Biochemist: The target is the ribonuclease VapC from an unclassified Micrarchaeota archaeon: MDYVDANIIIYAFLDEGAKSEACKRLLTDADLVTSSLSLDEVAYKLFKKVSPAFASTALKILLSSPRLAIVPFQHEHFSVFTELVESGIYPRDAVHAATALKSNCKFIYSEDGDFDRLSIPRKTPW

The starting nanobody, numbered sequentially along its chain: QVQLVETGGGLVQPGGSLRLSCTASGFTGILWYETWYRQAPGKQRELVAVIVSSEDITNYTDSVRGRFTISRDNTKNMVYLQMNSLKPEDTAVYYCNVDQSKSWGQGTQVTVSS

Here is the predicted structure of the unmutated complex.
């Protein structure tokens, strides 16, 4: 089970070409974890770039996906989150990192090199 | 490149109906959704309707809800927009898109006037 950050999801919805295709294939074929924070980030981008109706539709797609577990940020994440923030990881990235660590993810799918500081290896779908 | 061709526009009286058609070609990969947009003179292109390709899930901008219906013929790769109870404010060039492709067709003009 692997972690997927918000930008990978956004590429699947908004970008044309090989990068978007790889992201759509990942989201279709893999068992994935993401944070509820990712849904906020995706919704914000789609709301501004396209419309409220499209953002709502995209959220319904994500919430109905049987292969995407959306993990709320809970009490159990706070000790890891606090340690990550103390180490210098930006708090928004630390939410994703803490969620991935507490979910025992094998890989993090992201373009953000800041995740390379974690014990979980980072890769892209492309 | 994706190529998009919109047809079915025309001049119609208020309260009338039109059915728009969209043919998409050159799209490769996994198709998640199709959309209709419109652009009135001097305005930005706005979303009108969306249909999710893998399920019969649709959504609409508020101004057309209950009057417009988006549908798909999977066997022909055709997307339709049935427009009923047309109003002068629906006057615009209508465009379809697939998965937010950066390519756009020429669109089809819809004019609602007495």
């Amino acid at each position: 089970m692997d972690y997927v950050d918000a930008n990978i999801i956004i590429y699947a919805f908004l970008d044309e070409g090989a990068k978007s295709e790889a992201c759509k294939r990942l989201l279709t074929d893999a068992d994935l974890v993401t944070s509820s924070l990712s849904l906020d980030e995706v919704a914000y981008k789609l709301f501004k770039k396209v419309s409220p109706a499209f953002a709502s539709t995209a959220l319904k797609i994500l919430l109905s996906s049987p292969r995407l577990a959306i993990v709320p940020f809970q009490h159990e994440h706070f000790s890891v989150f606090t340690e990550l923030v103390e180490s210098g990881i930006y708090p928004r990235d630390a939410v994703h990192a803490a969620t991935a660590l507490k979910s025992n993810c094998k890989f993090i799918y992201s373009e953000d090199g800041d995740f390379d500081r974690l014990s979980i290896p980072r890769k892209t779908p492309w | 490149q994706v190529q998009l061709v919109e047809t079915g526009g025309g001049l119609v009286q208020p309260g009338g109906s039109l059915r728009l058609s969209c043919t998409a070609s050159g799209f490769t990969g996994i198709l998640w959704y199709e959309t209709w947009y419109r652009q009135a003179p001097g305005k930005q292109r706005e979303l009108v309707a969306v249909i999710v390709s893998s399920e019969d899930i649709t959504n609409y901008t508020d101004s057309v809800r209950g009057r417009f219906t988006i549908s798909r013929d999977n066997t022909k790769n055709m997307v339709y927009l049935q427009m009923n109870s047309l109003k002068p404010e629906d006057t615009a060039v209508y465009y379809c898109n697939v998965d937010q492709s950066k390519s756009w067709g020429q669109g089809t003009q819809v004019t609602v006037s007495s």

Structural biologist: None of these binders has been made or tested, so all structures and binding effects are predictions.

Biochemist: The first step is Q100M in CDR3, where the binder's Gln100 grazes the target's Phe13, Leu14, Val50 and Phe54. How would it change the interaction?

Structural biologist: It is predicted to weaken it greatly, leaving no reliable binding pose. Methionine looks suited to such greasy neighbors, so the contacts don't explain this. We keep glutamine.

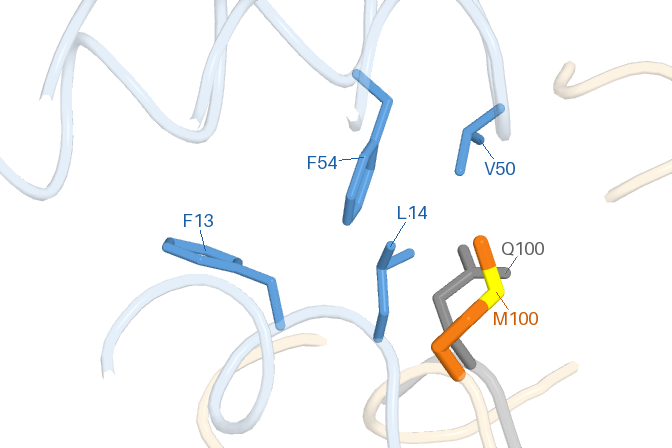
Q100M beside target Phe13, Leu14, Val50 and Phe54, with the old side chain gray, the new one orange and target residues blue. Throughout, dashed lines are the polar contacts of just the one model drawn; the description keeps to bonds found in a majority of the models.

Biochemist: In CDR1, Tyr33 hydrogen-bonds to the backbone of target Phe13 and rests against Phe13 and Phe54. Is the binder worse after Y33T?

Structural biologist: No, it is predicted to bind better, and this becomes the baseline. Thr33 keeps only Phe54, but the binder's Thr35, Leu47 and Gln100 now meet that ring too. Removing bulk may let the surfaces nestle together, outweighing the lost hydrogen bond and the contacts lost from binder Ile30 to target Arg25 and binder Lys102 to target Glu16.

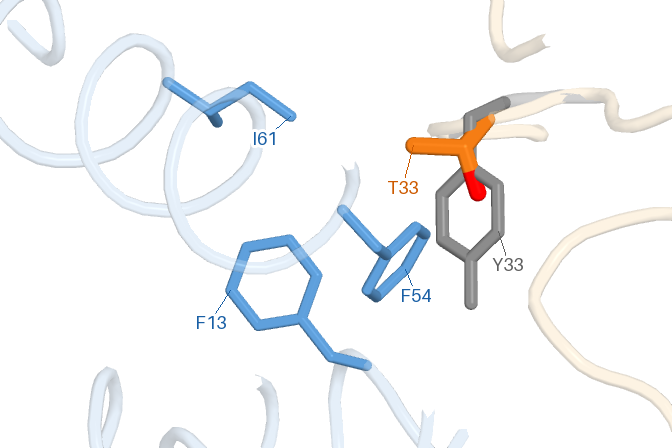
Y33T with target Phe13, Phe54 and Ile61.

Biochemist: Next door, Trp32 lies against the target's Ala12, Phe13, Lys24 and Leu27. What's the binding outcome of W32F?

Structural biologist: A predicted reduction, so tryptophan stays. Phenylalanine reaches the same residues, but its smaller ring probably fills this largely hydrophobic site less completely.

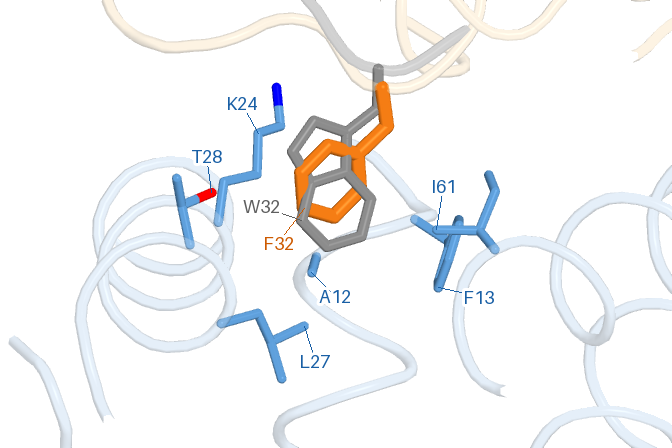
W32F among target Ala12, Phe13, Lys24, Leu27, Thr28 and Ile61.

Biochemist: Ile57 in CDR2 only brushes target Lys60. What would I57F do to the interaction?

Structural biologist: It would weaken it, by prediction, and we keep isoleucine. The ring does settle against Lys60, so the contacts leave the decline unexplained. More contact need not mean a better fit.

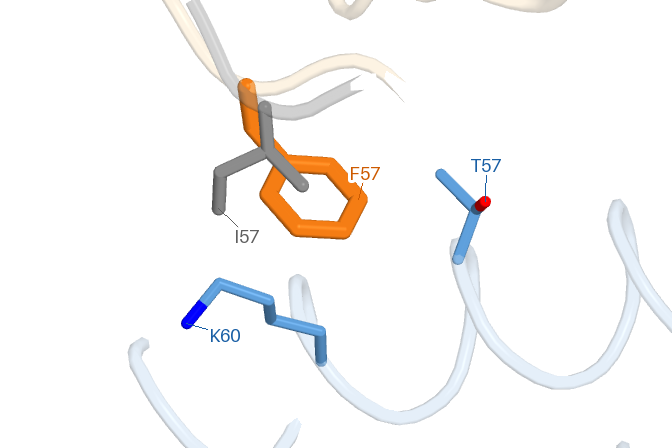
I57F near target Thr57 and Lys60.

Biochemist: Lys102 in CDR3 skims the target's Asp15 and Glu16. Does K102R make a worse binder?

Structural biologist: No, it is expected to bind about the same, and the baseline stands. Arginine keeps the positive charge and sits just as loosely beside those acids.

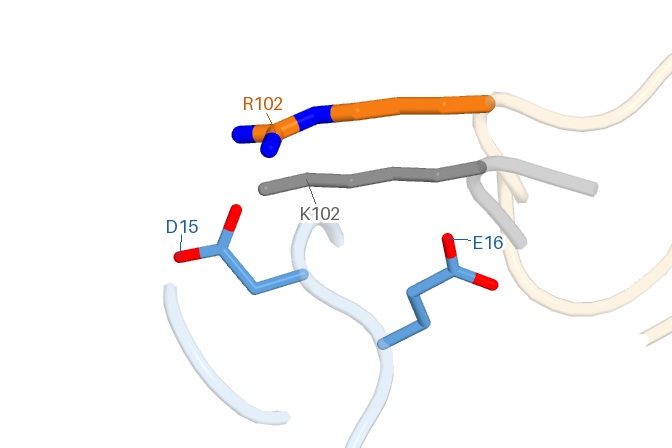
K102R near target Asp15 and Glu16.

Biochemist: Asp99, also in CDR3, forms a salt bridge with target Lys24. What comes of D99F?

Structural biologist: A large predicted reduction, with no trustworthy pose, so aspartate stays. Phenylalanine cannot pair with the lysine's charge and adds considerable bulk. Either could be responsible.

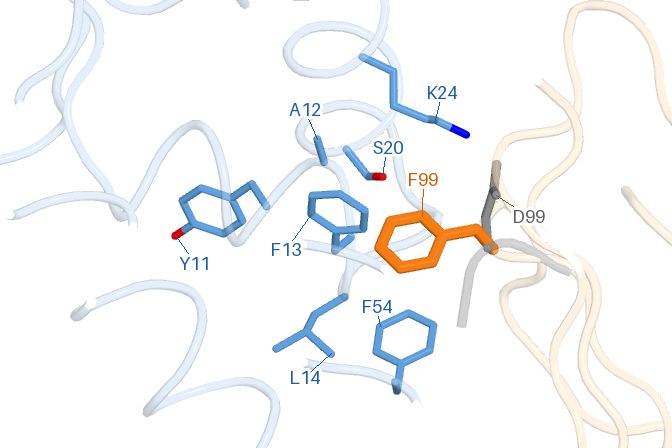
D99F, laid onto the earlier design's pose, with target Tyr11, Ala12, Phe13, Leu14, Ser20, Lys24 and Phe54.

Biochemist: Back to Trp32, set among target Ala12, Phe13, Lys24 and Leu27. How would W32Y affect the interaction?

Structural biologist: It is predicted to weaken it severely, and we discard it. The binder no longer finds a convincing placement. Tyrosine is smaller than tryptophan, as phenylalanine is, and may also push a polar hydroxyl into hydrophobic surroundings.

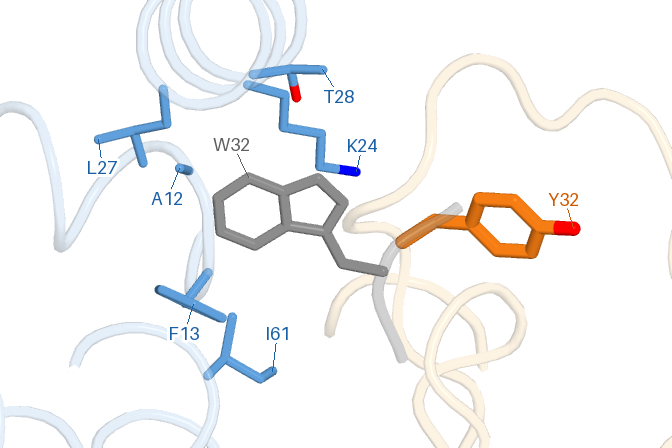
W32Y among target Ala12, Phe13, Lys24, Leu27, Thr28 and Ile61.

Biochemist: Asn59 in CDR2 touches target Ala53 and hydrogen-bonds to its backbone. Is binding worse with N59D?

Structural biologist: Yes, it is predicted to be far worse, with no dependable pose, so asparagine remains. Its amide can donate a hydrogen bond to a backbone carbonyl. Aspartate has a similar shape but cannot donate, and its charge may be unwelcome there.

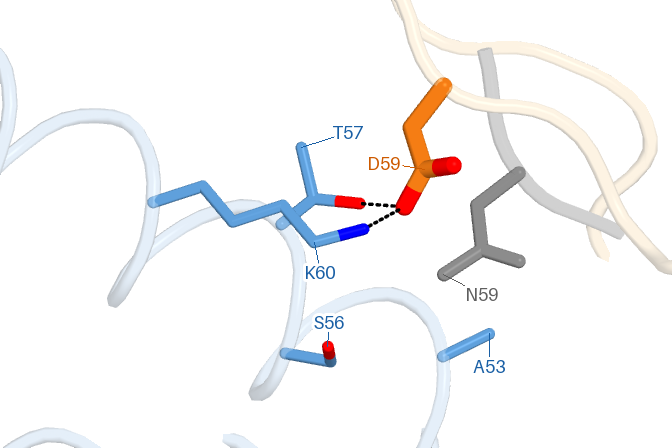
N59D near target Ala53, Ser56, Thr57 and Lys60.

Biochemist: Val52 in CDR2 leans on target Ile61. What's the outcome of V52A?

Structural biologist: A predicted improvement, which joins Y33T in the baseline. Alanine still reaches Ile61, and the binder's Ile57 now lies against target Lys60 and Ile61. The smaller side chain probably lets CDR2 sit closer to that helix.

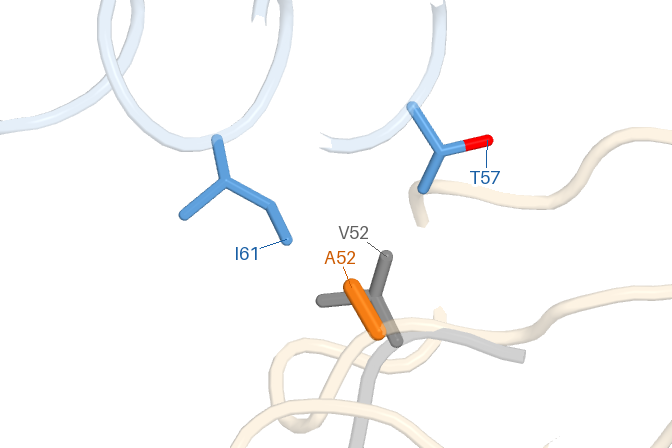
V52A with target Thr57 and Ile61.

Biochemist: Glu55, in the same loop, has no lasting contact with the target. How would E55W change things?

Structural biologist: It is predicted to strengthen the interaction, and we carry it forward. Tryptophan reaches target Ile61, plausibly covering hydrophobic surface that glutamate leaves unused. Over in CDR1, the binder's Ile30 also gains a backbone hydrogen bond to target Glu21 and contact with Lys24.

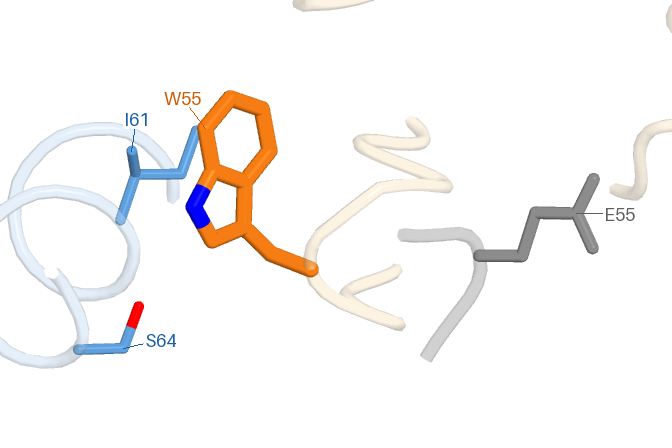
E55W near target Ile61 and Ser64, with the old binder laid onto the new pose.

Biochemist: On this baseline, Trp32 still meets target Ala12, Phe13, Lys24 and Leu27. Is the binder worse with W32Y here?

Structural biologist: Yes, again far worse by prediction, so tryptophan stays. This time there is a pose, in which tyrosine retains only Lys24. The binder's Ile30 picks up target Thr28 but loses its bond to Glu21. Tyrosine apparently cannot occupy the hydrophobic site as tryptophan does.

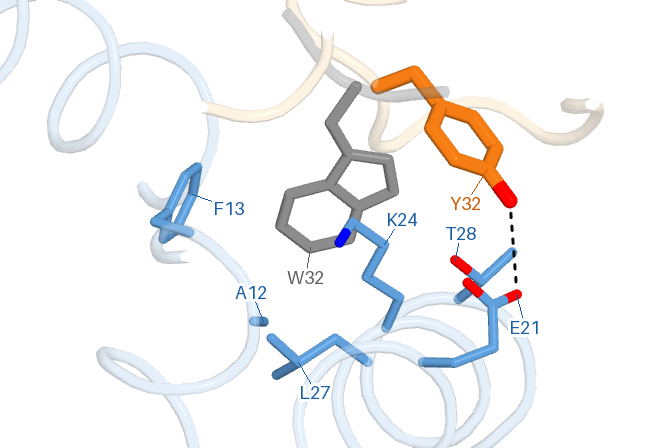
W32Y with target Ala12, Phe13, Glu21, Lys24, Leu27 and Thr28.

Biochemist: The binder's Ile57 now rests on target Lys60 and Ile61. What results from I57T?

Structural biologist: No meaningful shift in predicted binding, so we keep the baseline. Threonine only grazes the target's Thr57 and Lys60, and binder Ile30 gives up its Glu21 bond and its packing against Lys24. Those contacts seem to contribute little.

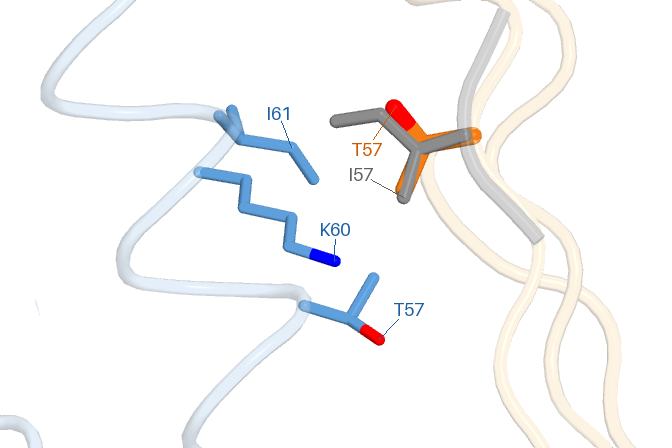
I57T near the target's Thr57, Lys60 and Ile61.

Biochemist: Ile30 itself contacts target Glu21, Lys24 and Arg25, and its backbone hydrogen-bonds to the first two. How would I30V alter the interaction?

Structural biologist: It likely wouldn't, according to the prediction, and isoleucine stays. Valine preserves only the backbone bond to Lys24, which suggests that side-chain packing on this charged patch is dispensable.

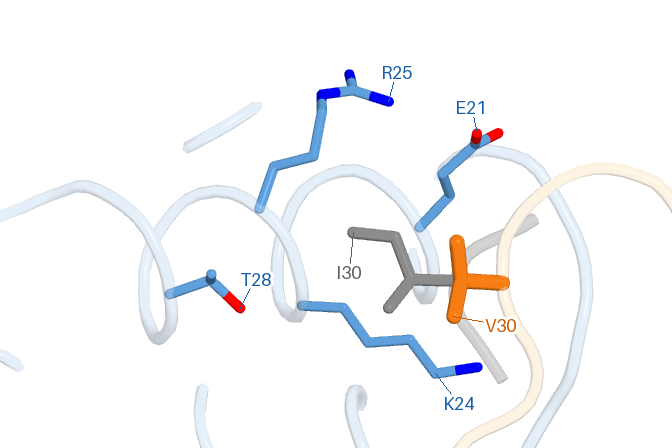
I30V with target Glu21, Lys24, Arg25 and Thr28.

Biochemist: The binder's Val50, in CDR2, sits against target Phe54 and Thr57. Does V50W leave it worse off?

Structural biologist: Yes, predicted binding is much worse, and no credible pose emerges. Valine already meets the helix, so there is probably no room for a large indole ring. We keep valine.

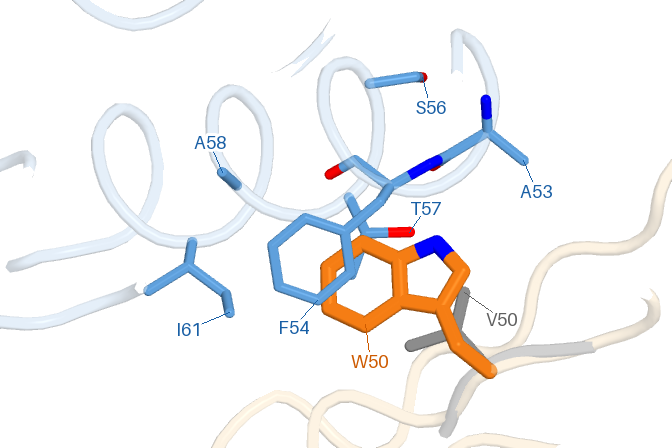
V50W, laid onto the earlier design's pose, with target Ala53, Phe54, Ser56, Thr57, Ala58 and Ile61.

Biochemist: Phe27 in CDR1 makes glancing contact with target Lys24. What's the binding outcome of F27L?

Structural biologist: No real shift is predicted, and the baseline holds. Leucine has no persistent target contact, but there was apparently little to lose.

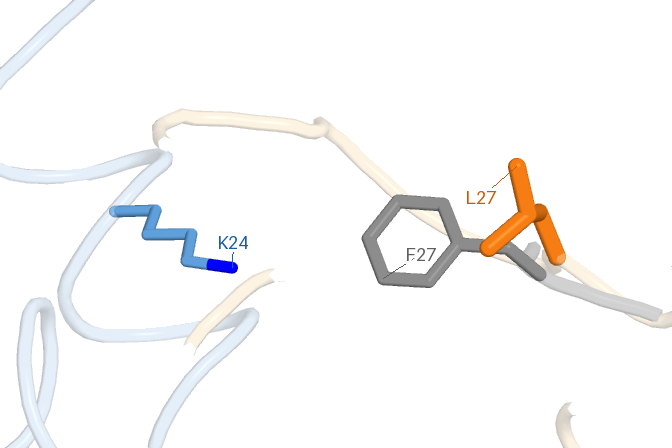
F27L near target Lys24.

Biochemist: Ser101 in CDR3 has no stable hold on the target in this baseline. What would S101G do to the interaction?

Structural biologist: It is expected to leave it much as it is, so serine stays. Glycine just brushes target Glu16. The serine hydrogen-bonds to that residue in the starting design, but its hydroxyl seems unnecessary here.

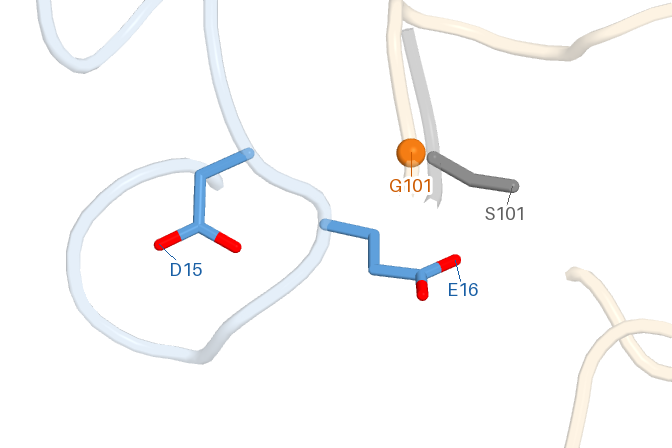
S101G near target Asp15 and Glu16.

Biochemist: The binder's Trp55 lies against target Ile61. Is binding worse after W55F?

Structural biologist: No, it is predicted to be about the same, and we retain tryptophan. Phenylalanine also covers Ile61, so the smaller ring appears sufficient at this position.

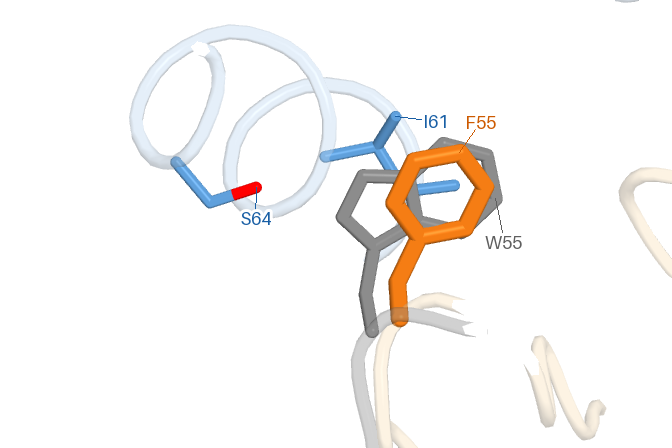
W55F with target Ile61 and Ser64.

Biochemist: And with Trp55 still on target Ile61, what's the outcome of W55G?

Structural biologist: A predicted reduction, so tryptophan remains. Glycine loses steady contact with the target, though binder Thr33 gains target Phe13. Since both rings outperform glycine, and tryptophan outperforms glutamate, hydrophobic cover for Ile61 is probably what matters.

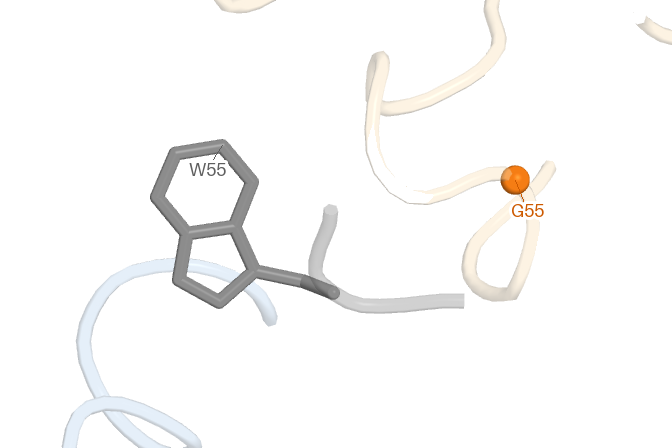
W55G, with the old binder laid onto the new pose and no target residue close enough to be drawn.

Biochemist: Which design is best overall?

Structural biologist: The one with Y33T+V52A+E55W. It is predicted to bind far better than the starting nanobody, with a confidently modelled interface. Its sequence is: QVQLVETGGGLVQPGGSLRLSCTASGFTGILWTETWYRQAPGKQRELVAVIASSWDITNYTDSVRGRFTISRDNTKNMVYLQMNSLKPEDTAVYYCNVDQSKSWGQGTQVTVSS

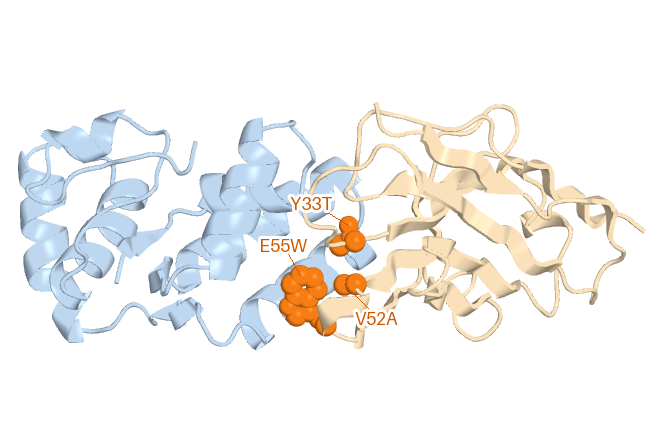
The final complex, with the target pale blue, the binder pale orange and side chains that differ from the start as orange spheres.

Biochemist: So what does this target want from a binder?

Structural biologist: The predictions favor close hydrophobic packing held by a few specific polar contacts. They favor tryptophan at binder position 32, against target Ala12, Phe13, Lys24 and Leu27. Binder Asp99 supplies a negative charge for target Lys24, and binder Asn59 a likely hydrogen-bond donor for the backbone of target Ala53.

Around target Phe54, they favor modest side chains at binder Thr33 and Val50, with Thr35, framework Leu47 and Gln100 completing the surface. At target Ile61, they favor a small alanine at binder position 52 and an aromatic ring at 55. Binder positions 27, 30, 101 and 102 tolerate the mild substitutions tried, and 57 accepts threonine.

They argue against smaller rings at 32, bulky aromatics at 50, 57 or 99, aspartate at 59 and methionine at 100. Added bulk is predicted to help at 55, where the old side chain makes no steady contact, while trimming helps at 33 and 52, where it seems to let neighboring residues reach the target.